# Mutational analysis of a minibinder against a DUF5825 family protein

The target was a DUF5825 family protein from Actinomycetes.

Target sequence: MIEVERPVRLDAADGQATSRFVAWLRDRLSEGLAVAWRASLDPRLDASPLYHLPPPLPEGPGEQDPALVRWRASYRPGVCFYRVGPGFIQVKDLRGPGGPSRYTLTQDPYLSLFTRCLTPTLLTDLTEDARRIADALLAERLLIAVGAPGDRWVTTLPSRMRRWPVPSYLI

Starting binder sequence: SKHKVLNGSKDPKEIRQALQQIVDFFEYLLALAGGKVDTPYFTKDDAESYKFFKKLLKKYKKKEKEQNQ

Predicted starting complex, target first:
Amino acid sequence: MIEVERPVRLDAADGQATSRFVAWLRDRLSEGLAVAWRASLDPRLDASPLYHLPPPLPEGPGEQDPALVRWRASYRPGVCFYRVGPGFIQVKDLRGPGGPSRYTLTQDPYLSLFTRCLTPTLLTDLTEDARRIADALLAERLLIAVGAPGDRWVTTLPSRMRRWPVPSYLI
Amino acid sequence: SKHKVLNGSKDPKEIRQALQQIVDFFEYLLALAGGKVDTPYFTKDDAESYKFFKKLLKKYKKKEKEQNQ
């Protein structure tokens, strides 16, 4: 169990700090680590793309931000993840209504941009062509974008599943 | 349920090659599972993905041949 000592503000205007925490939380989930943290959620921020990540602890009885209640209700293992195959990435996404969505990224620039944005990335550091790819990934909710104009940061949302199942009968 | 393939190439040969690599990988996983689906080694979801990629591979093999005329 990892415990975050101070409340974390998820702030629509602070893209760097918010995206860094989201990426950190994704990576803890990718390693199978439980995280105990408390949140202050900016009401301007749409948290629904984050519902596959470990939710924050409740803020006491009887008073609950509806977005945080929905996050806790939606969260379970394996809701949104990616696997790496030879020359491709496969994403499985159960966050949205209407059943499962699957994405397969088979070539650059999709592969490289998805992977690059596992590290929070300032949008103005991307070329115009890379921003178009980022917009496509944002539209599919495979990235999140946070920040004020001119200081917008993106990070990749699915957690990593490290294994394709491999039977042991070959031993 | 929807399945989107995101690639940066419009060249049918490059797309076919990428799809072939994916199909070969799923065939390898299925062989490791003894040809059995709906198991921890090759799930129903894996089988659905495999069928989807086989159809798409067939489509791009055709497109590649037509482009070579």
């Amino acid at each position: 169990m990892i415990e975050v000592e101070r409340p974390v503000r998820l702030d629509a205007a602070d893209g760097q700090a918010t995206s860094r925490f989201v990426a950190w939380l994704r990576d803890r989930l990718s390693e199978g680590l439980a995280v105990a943290w408390r949140a202050s959620l900016d009401p301007r921020l749409d948290a629904s793309p984050l519902y596959h990540l470990p939710p924050p602890l409740p803020e006491g009885p009887g008073e609950q931000d509806p977005a945080l209640v929905r996050w806790r209700a939606s969260y379970r293992p394996g809701v949104c993840f990616y696997r790496v195959g030879p020359g491709f990435i496969q994403v499985k996404d159960l966050r949205g209504p209407g059943g499962p969505s699957r994405y397969t990224l088979t070539q650059d620039p999709y592969l490289s941009l998805f992977t690059r944005c596992l590290t929070p990335t300032l949008l103005t550091d991307l070329t115009e062509d890379a921003r178009r790819i980022a917009d496509a990934l944002l539209a599919e909710r495979l990235l999140i974008a946070v920040g004020a104009p001119g200081d917008r940061w993106v990070t990749t949302l699915p957690s990593r599943m490290r294994r394709w199942p491999v039977p042991s009968y070959l031993i | 349920s929807k399945h989107k393939v995101l690639n940066g190439s419009k060249d049918p040969k490059e797309i076919r090659q990428a799809l072939q690599q994916i199909v070969d990988f799923f065939e390898y996983l299925l062989a490791l599972a003894g040809g059995k689906v709906d198991t921890p080694y090759f799930t129903k979801d894996d089988a659905e993905s495999y069928k989807f990629f086989k159809k798409l591979l067939k489509k791009y093999k055709k497109k590649e041949k037509e482009q070579n005329q």

All structures were computer-generated, and their effects on binding were predicted rather than measured.

## 1. A18G/A31P

Both mutations lay in the binder's first helix, where A18 grazed target T106 and Q107 and A31 made no lasting contact. Predicted binding fell sharply for A18G/A31P, and the starting design remained the baseline. The variant could not be placed reliably on the target. Glycine and proline both tend to destabilize helices, so the fold may have suffered.

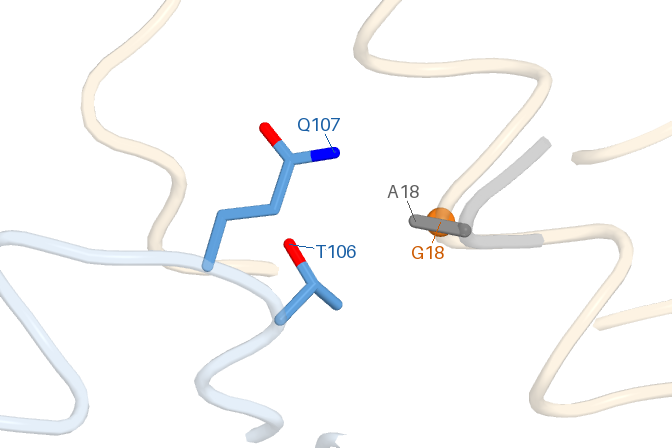
Binder mutation A18G near target T106 and Q107, with the old side chain gray, the new one orange and target residues blue. Throughout, dashed lines are the polar contacts of just the one model drawn; the text counts only contacts that most of the models share.

## 2. F25Y/D45L

Binder F25, in the first helix, rested against target P86, F88 and W164, while D45, in the second, formed salt bridges with target K92 and R102. This pair greatly worsened predicted binding and was discarded. No dependable pose emerged. Either a hydroxyl in a nonpolar patch or the removal of the acid could have contributed.

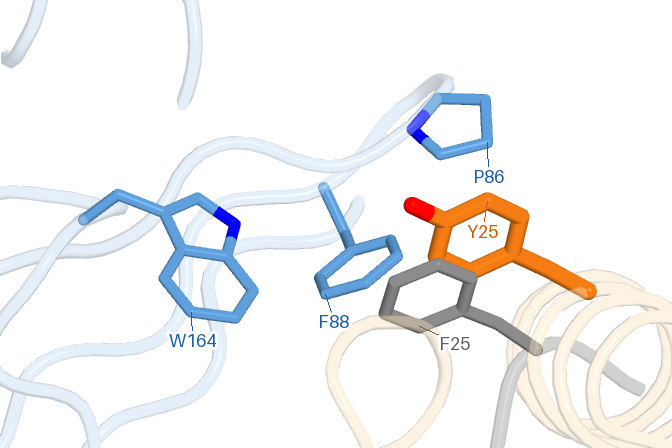
Binder mutation F25Y with target P86, F88 and W164.

## 3. K4Y/A18V

K4, on the binder's strand, made backbone hydrogen bonds to target R102 and T104, lay against Y103 and formed a salt bridge with E140. Binder A18 was at the interface margin. In the K4Y/A18V variant, modelled binding was weaker than in the baseline. Tyrosine kept the backbone bonds and the Y103 contact but lost E140, a loss that valine's new packing on target T106 apparently did not offset.

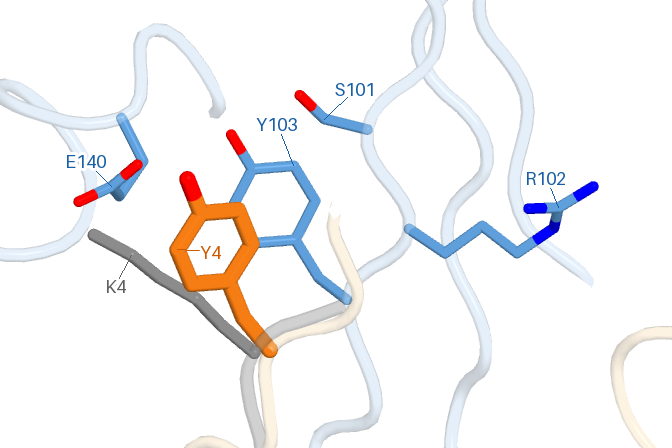
Binder mutation K4Y with target S101, R102, Y103 and E140.

## 4. K4Y/E48L

The same strand mutation accompanied replacement of E48, a second-helix binder residue salt-bridged to target R102. The variant was classed as lowering predicted affinity and was dropped. Y4 again lacked the E140 contact and L48 only brushed R102, although binder S1 gained a hydrogen bond to that arginine. The loss of two charge pairs was the likely cost.

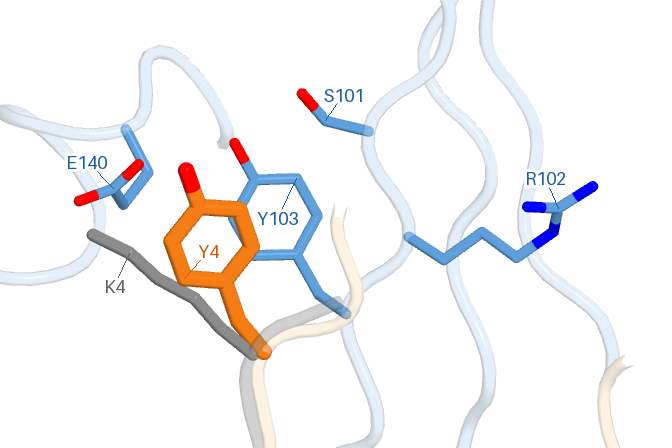
Binder mutation K4Y beside target S101, R102, Y103 and E140.

## 5. L32Q/D45F

Binder L32, in the first helix, lightly touched target V166, and D45 paired with target K92 and R102. Predicted binding stayed about level, and the baseline was retained. Q32 made no steady contact, but F45 spread across target R83, Q90, K92, R102, V166 and I171. This broad packing may have compensated for the missing salt bridges.

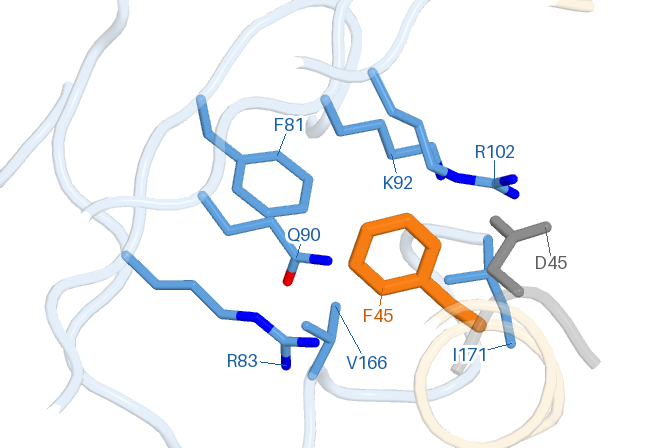
Binder mutation D45F among target F81, R83, Q90, K92, R102, V166 and I171.

## 6. H3S/D46N

H3, on the binder's strand, lay against target R102 and hydrogen-bonded to T104; binder D46, in the second helix, paired with target R83. The consequence of H3S/D46N was poorer predicted binding. Serine scarcely reached R102, and the neutral asparagine packed on target P165 without the salt bridge. Binder S9 and L29 also lost their contacts with target Q107 and W164, respectively, so the penalty may have been widely distributed.

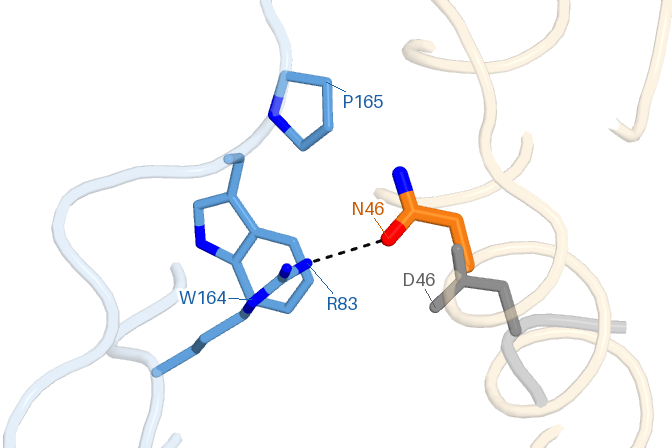
Binder mutation D46N with target R83, W164 and P165.

## 7. S49D/K61E

Both positions lay in the binder's second helix, where S49 hydrogen-bonded to target Q90 and K61 had no regular partner. In the S49D/K61E variant, modelled binding was much stronger, and it became the baseline. D49 kept the Q90 bond and added salt bridges to target K92 and R102, while E61 remained out of contact. A further acid facing these basic residues was the most plausible explanation, although neither mutation was tested alone.

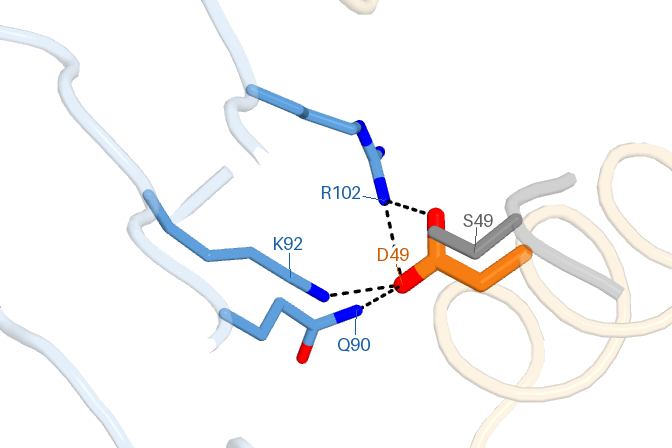
Binder mutation S49D with target Q90, K92 and R102.

## 8. F25L/L29N

Binder F25 and L29, one helical turn apart, both leaned on target W164, with F25 also covering P86 and F88. The variant was classed as strongly lowering predicted affinity and was set aside. Its position on the target was uncertain. A smaller side chain and a polar one probably left this hydrophobic surface poorly covered.

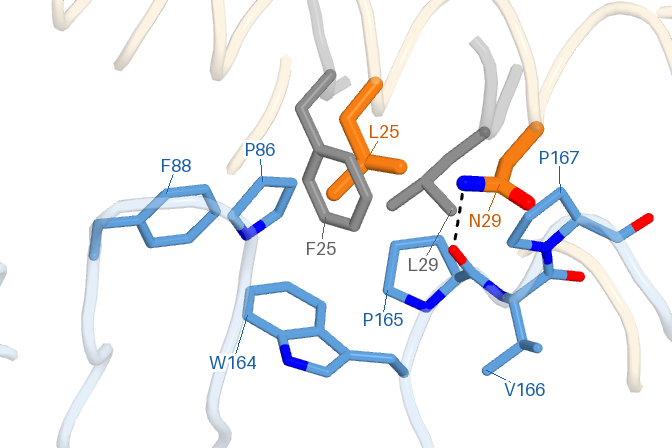
Binder mutations F25L and L29N with target P86, F88, W164, P165, V166 and P167.

## 9. E14F/D49F

E14, in the binder's first helix, made a backbone hydrogen bond with target Q107, and binder D49 engaged target Q90, K92 and R102. Predicted binding declined for E14F/D49F. F14 only skimmed Q107, F49 packed on Q90 and R102 without polar bonds, and binder F25 newly reached target V166. Packing seemed an inadequate substitute for charge at position 49, though the lost Q107 bond may also have mattered.

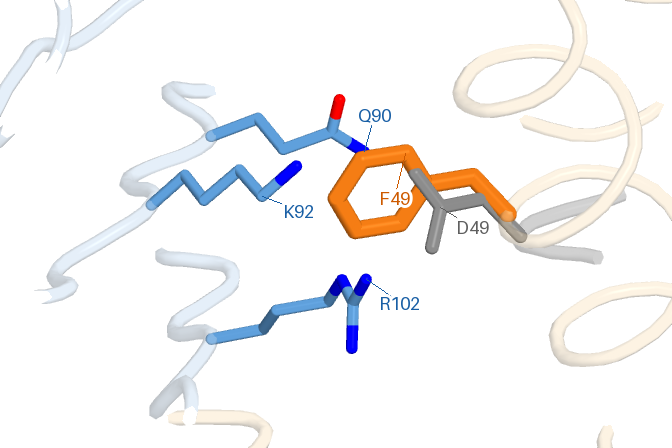
Binder mutation D49F with target Q90, K92 and R102.

## 10. K4E/L6D

Binder K4 paired with target E140, while its strand neighbour L6 made backbone bonds to target T104 and T106 and nestled against L105 and Y110. These mutations worsened predicted binding severely and were rejected. E4 placed a like charge near E140, and D6 lost the T106 bond while still lying against L105 and Y110. Repulsion and a charge on a hydrophobic surface were both likely penalties.

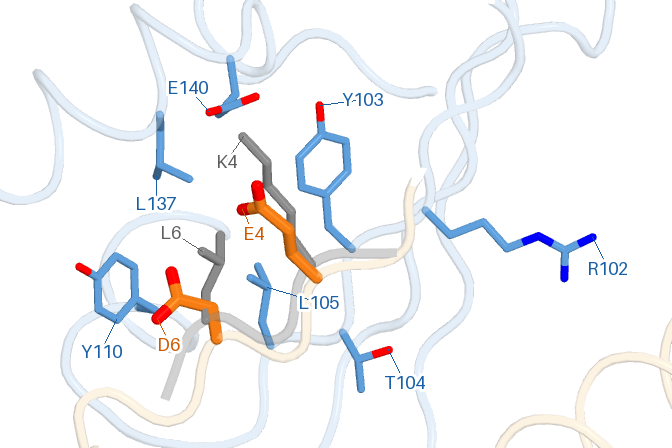
Binder mutations K4E and L6D with target R102, Y103, T104, L105, Y110, L137 and E140.

## 11. I22V/D45W

I22, in the binder's first helix, packed against target F88, and binder D45 bridged to target K92 and R102. In the I22V/D45W variant, computed binding was far weaker than in the baseline. Valine still touched F88, while tryptophan lay against K92 and R102 without salt bridges. Its contacts were narrower than those of phenylalanine in step 5 and perhaps compensated less, although the shorter valine could have shared responsibility.

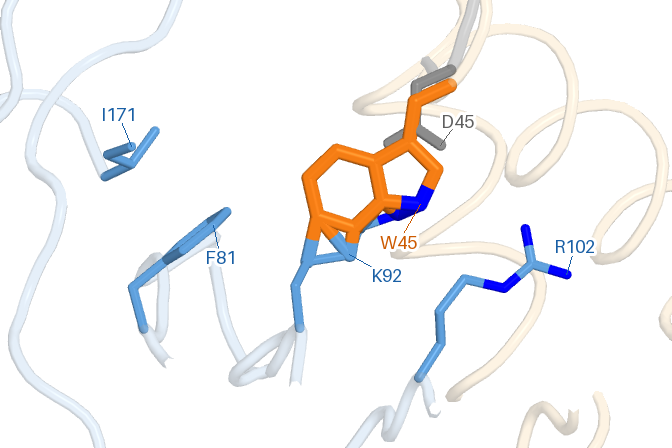
Binder mutation D45W with target F81, K92, R102 and I171.

## 12. S9L/T43N

Of these two binder loop residues, S9 made only slight contact with target Q107 in the current baseline, and T43 had no stable partner. The variant was classed as reducing predicted affinity. L9 packed on Q107, N43 grazed target V166, S168 and I171, and binder D45 gained a backbone hydrogen bond to target R102. These contacts did not explain the decline.

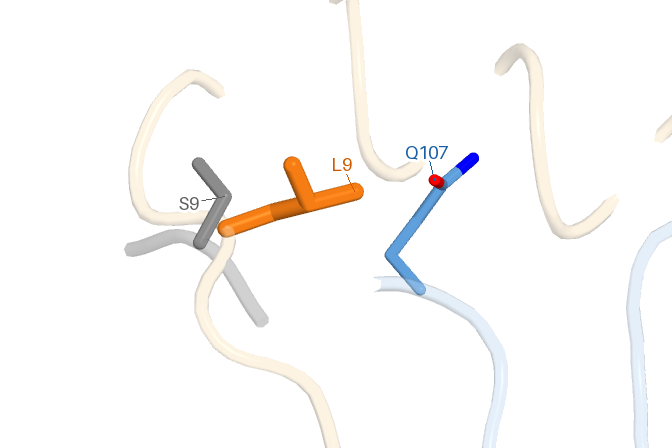
Binder mutation S9L beside target Q107.

## 13. S1Y/K2S

At the binder's amino terminus, S1 touched target P100, while K2 made backbone bonds to P100 and R102 and lay against S101. Predicted binding was essentially unchanged, and the baseline stood. Y1 packed on P100 and R102, S2 kept the backbone bonds and hydrogen-bonded to S101, and binder N7 gained packing on target Q107. Backbone pairing, which needs no particular side chain, may have made this end tolerant.

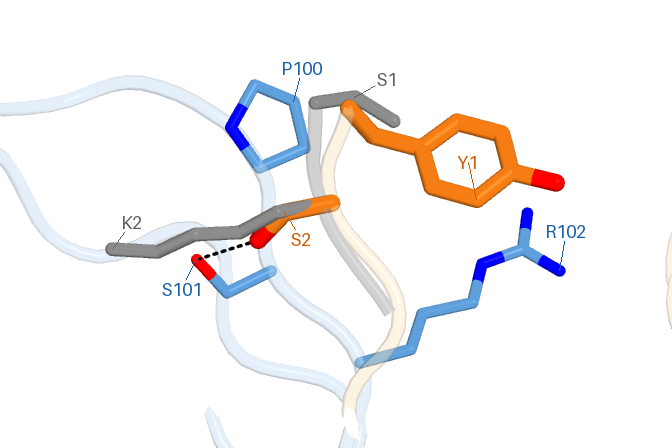
Binder mutations S1Y and K2S with target P100, S101 and R102.

## 14. N7Q/Q21W

Binder loop residue N7 hydrogen-bonded to target T106, and Q21, in the first helix, to the backbone of target P86. The effect of N7Q/Q21W was weaker predicted binding. Tryptophan preserved the P86 bond and added packing there, whereas Q7 exchanged the T106 bond for contact with target Q107. The longer amide may have fitted less well, but its effect was not isolated.

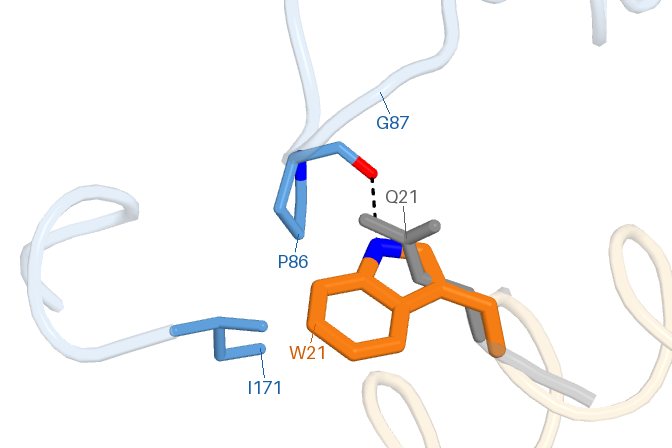
Binder mutation Q21W with target P86, G87 and I171.

## 15. F26I/T43I

F26, in the binder's first helix, rested on target W164, while loop residue T43 had no consistent contact. In the F26I/T43I variant, modelled binding fell far below the baseline. Neither isoleucine engaged the target steadily, suggesting that position 26 needed the reach of its ring to meet W164.

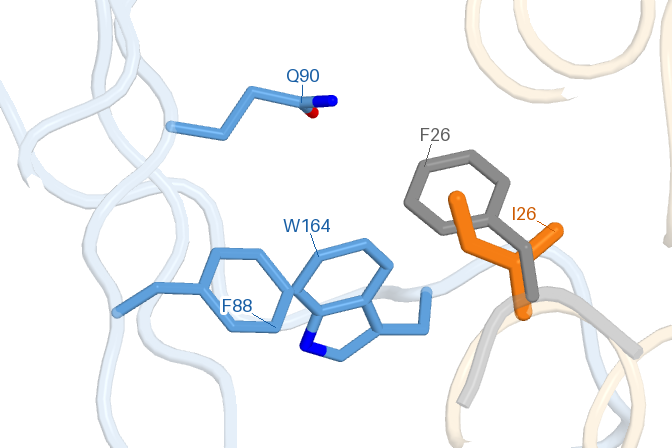
Binder mutation F26I with target F88, Q90 and W164.

## 16. F25Y/F53I

Binder F25 covered target P86, F88 and W164, and F53, in the second helix, packed on target T104. This variant was classed as greatly lowering predicted affinity. Y25 retained all three partners, but I53 hardly reached T104. Lost packing offered one explanation; the tyrosine hydroxyl, also present in step 2, offered another.

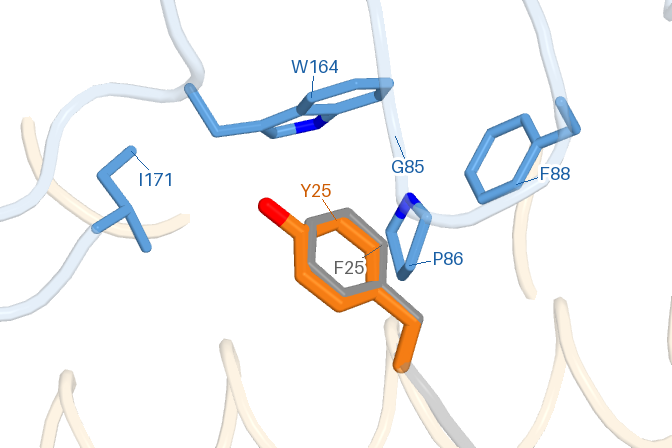
Binder mutation F25Y with target G85, P86, F88, W164 and I171.

## 17. F25I/E48D

This step altered binder F25, on the target's P86, F88 and W164 patch, and binder E48, the partner of target R102. Predicted binding dropped steeply, leaving the baseline unchanged. No trustworthy pose was obtained. Isoleucine lacks the flat ring and aspartate has less reach than glutamate; both also favor helices less than many residues do.

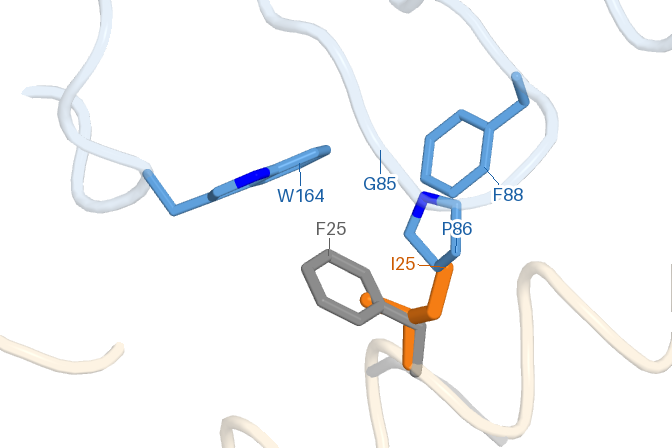
Binder mutation F25I, laid onto the earlier design's pose, with target G85, P86, F88 and W164.

## 18. H3Q/K44L

Binder H3 contacted target R102 and hydrogen-bonded to T104, whereas K44, in the second helix, had no steady partner. This pair improved predicted binding and was adopted as the baseline. Q3 kept only the R102 contact, and L44 remained unengaged. Elsewhere, binder F25 gained packing on target V166, binder Y28 met target L170, and binder D46 hydrogen-bonded to target W164. The benefit may therefore have been indirect, through a closer seating of the helices.

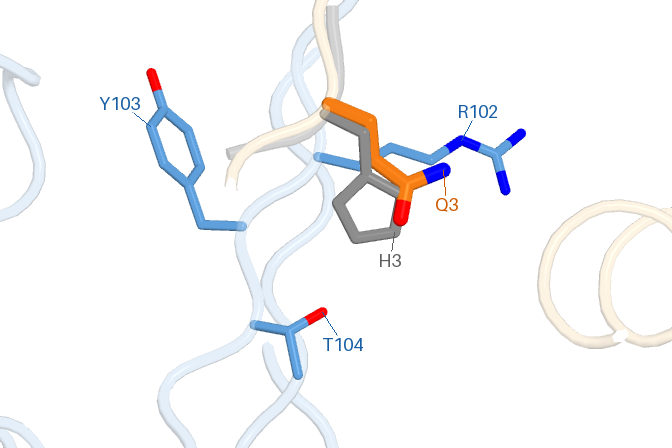
Binder mutation H3Q with target R102, Y103 and T104.

## 19. K2E/D45K

In this baseline, binder K2 supplemented its strand contacts with a salt bridge to target E140, and binder D45 paired with target K92 and R102. In the K2E/D45K variant, computed binding was much weaker, and it was not kept. E2 retained only its backbone bonds, and K45 had no stable contact. Binder L6 gained target Y103, but binder S9 and Q21 lost their bonds to target Q107 and P86. Both reversals probably opposed the local charge of the target.

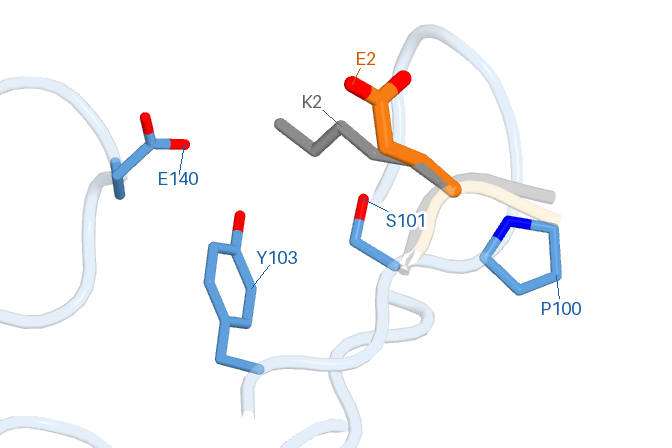
Binder mutation K2E with target P100, S101, Y103 and E140.

## What the predictions favored

The best design came from step 18 and carried H3Q/K44L/S49D/K61E. Its interface was modelled with confidence, and its predicted binding far exceeded that of the starting design.

Final binder sequence: SKQKVLNGSKDPKEIRQALQQIVDFFEYLLALAGGKVDTPYFTLDDAEDYKFFKKLLKKYEKKEKEQNQ

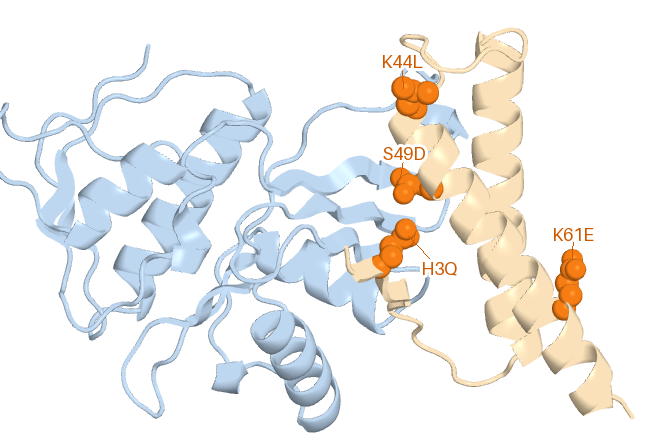
The final complex, with the target pale blue, the binder pale orange and side chains differing from the start shown as orange spheres.

Because mutations came in pairs, preferences at single positions were inferences. The predictions favored a binder strand paired with the target backbone from P100 to T106, with lysine at position 4 facing target E140 and leucine at position 6 against target L105 and Y110. Binder positions 1 and 2 accepted tyrosine and serine together.

On the first helix, they favored phenylalanines at 25 and 26, flanked by I22 and L29, over the target's hydrophobic P86, F88 and W164 surface. On the second, they favored acids at 45, 46, 48 and 49 facing target R83, K92 and R102, with F53 on target T104. Phenylalanine at 45 was tolerated in one variant.

The changes to avoid, on these predictions, were acids on the strand at 2, 4 or 6, lysine at 45, replacement of the three interface phenylalanines, and glycine or proline within the first helix.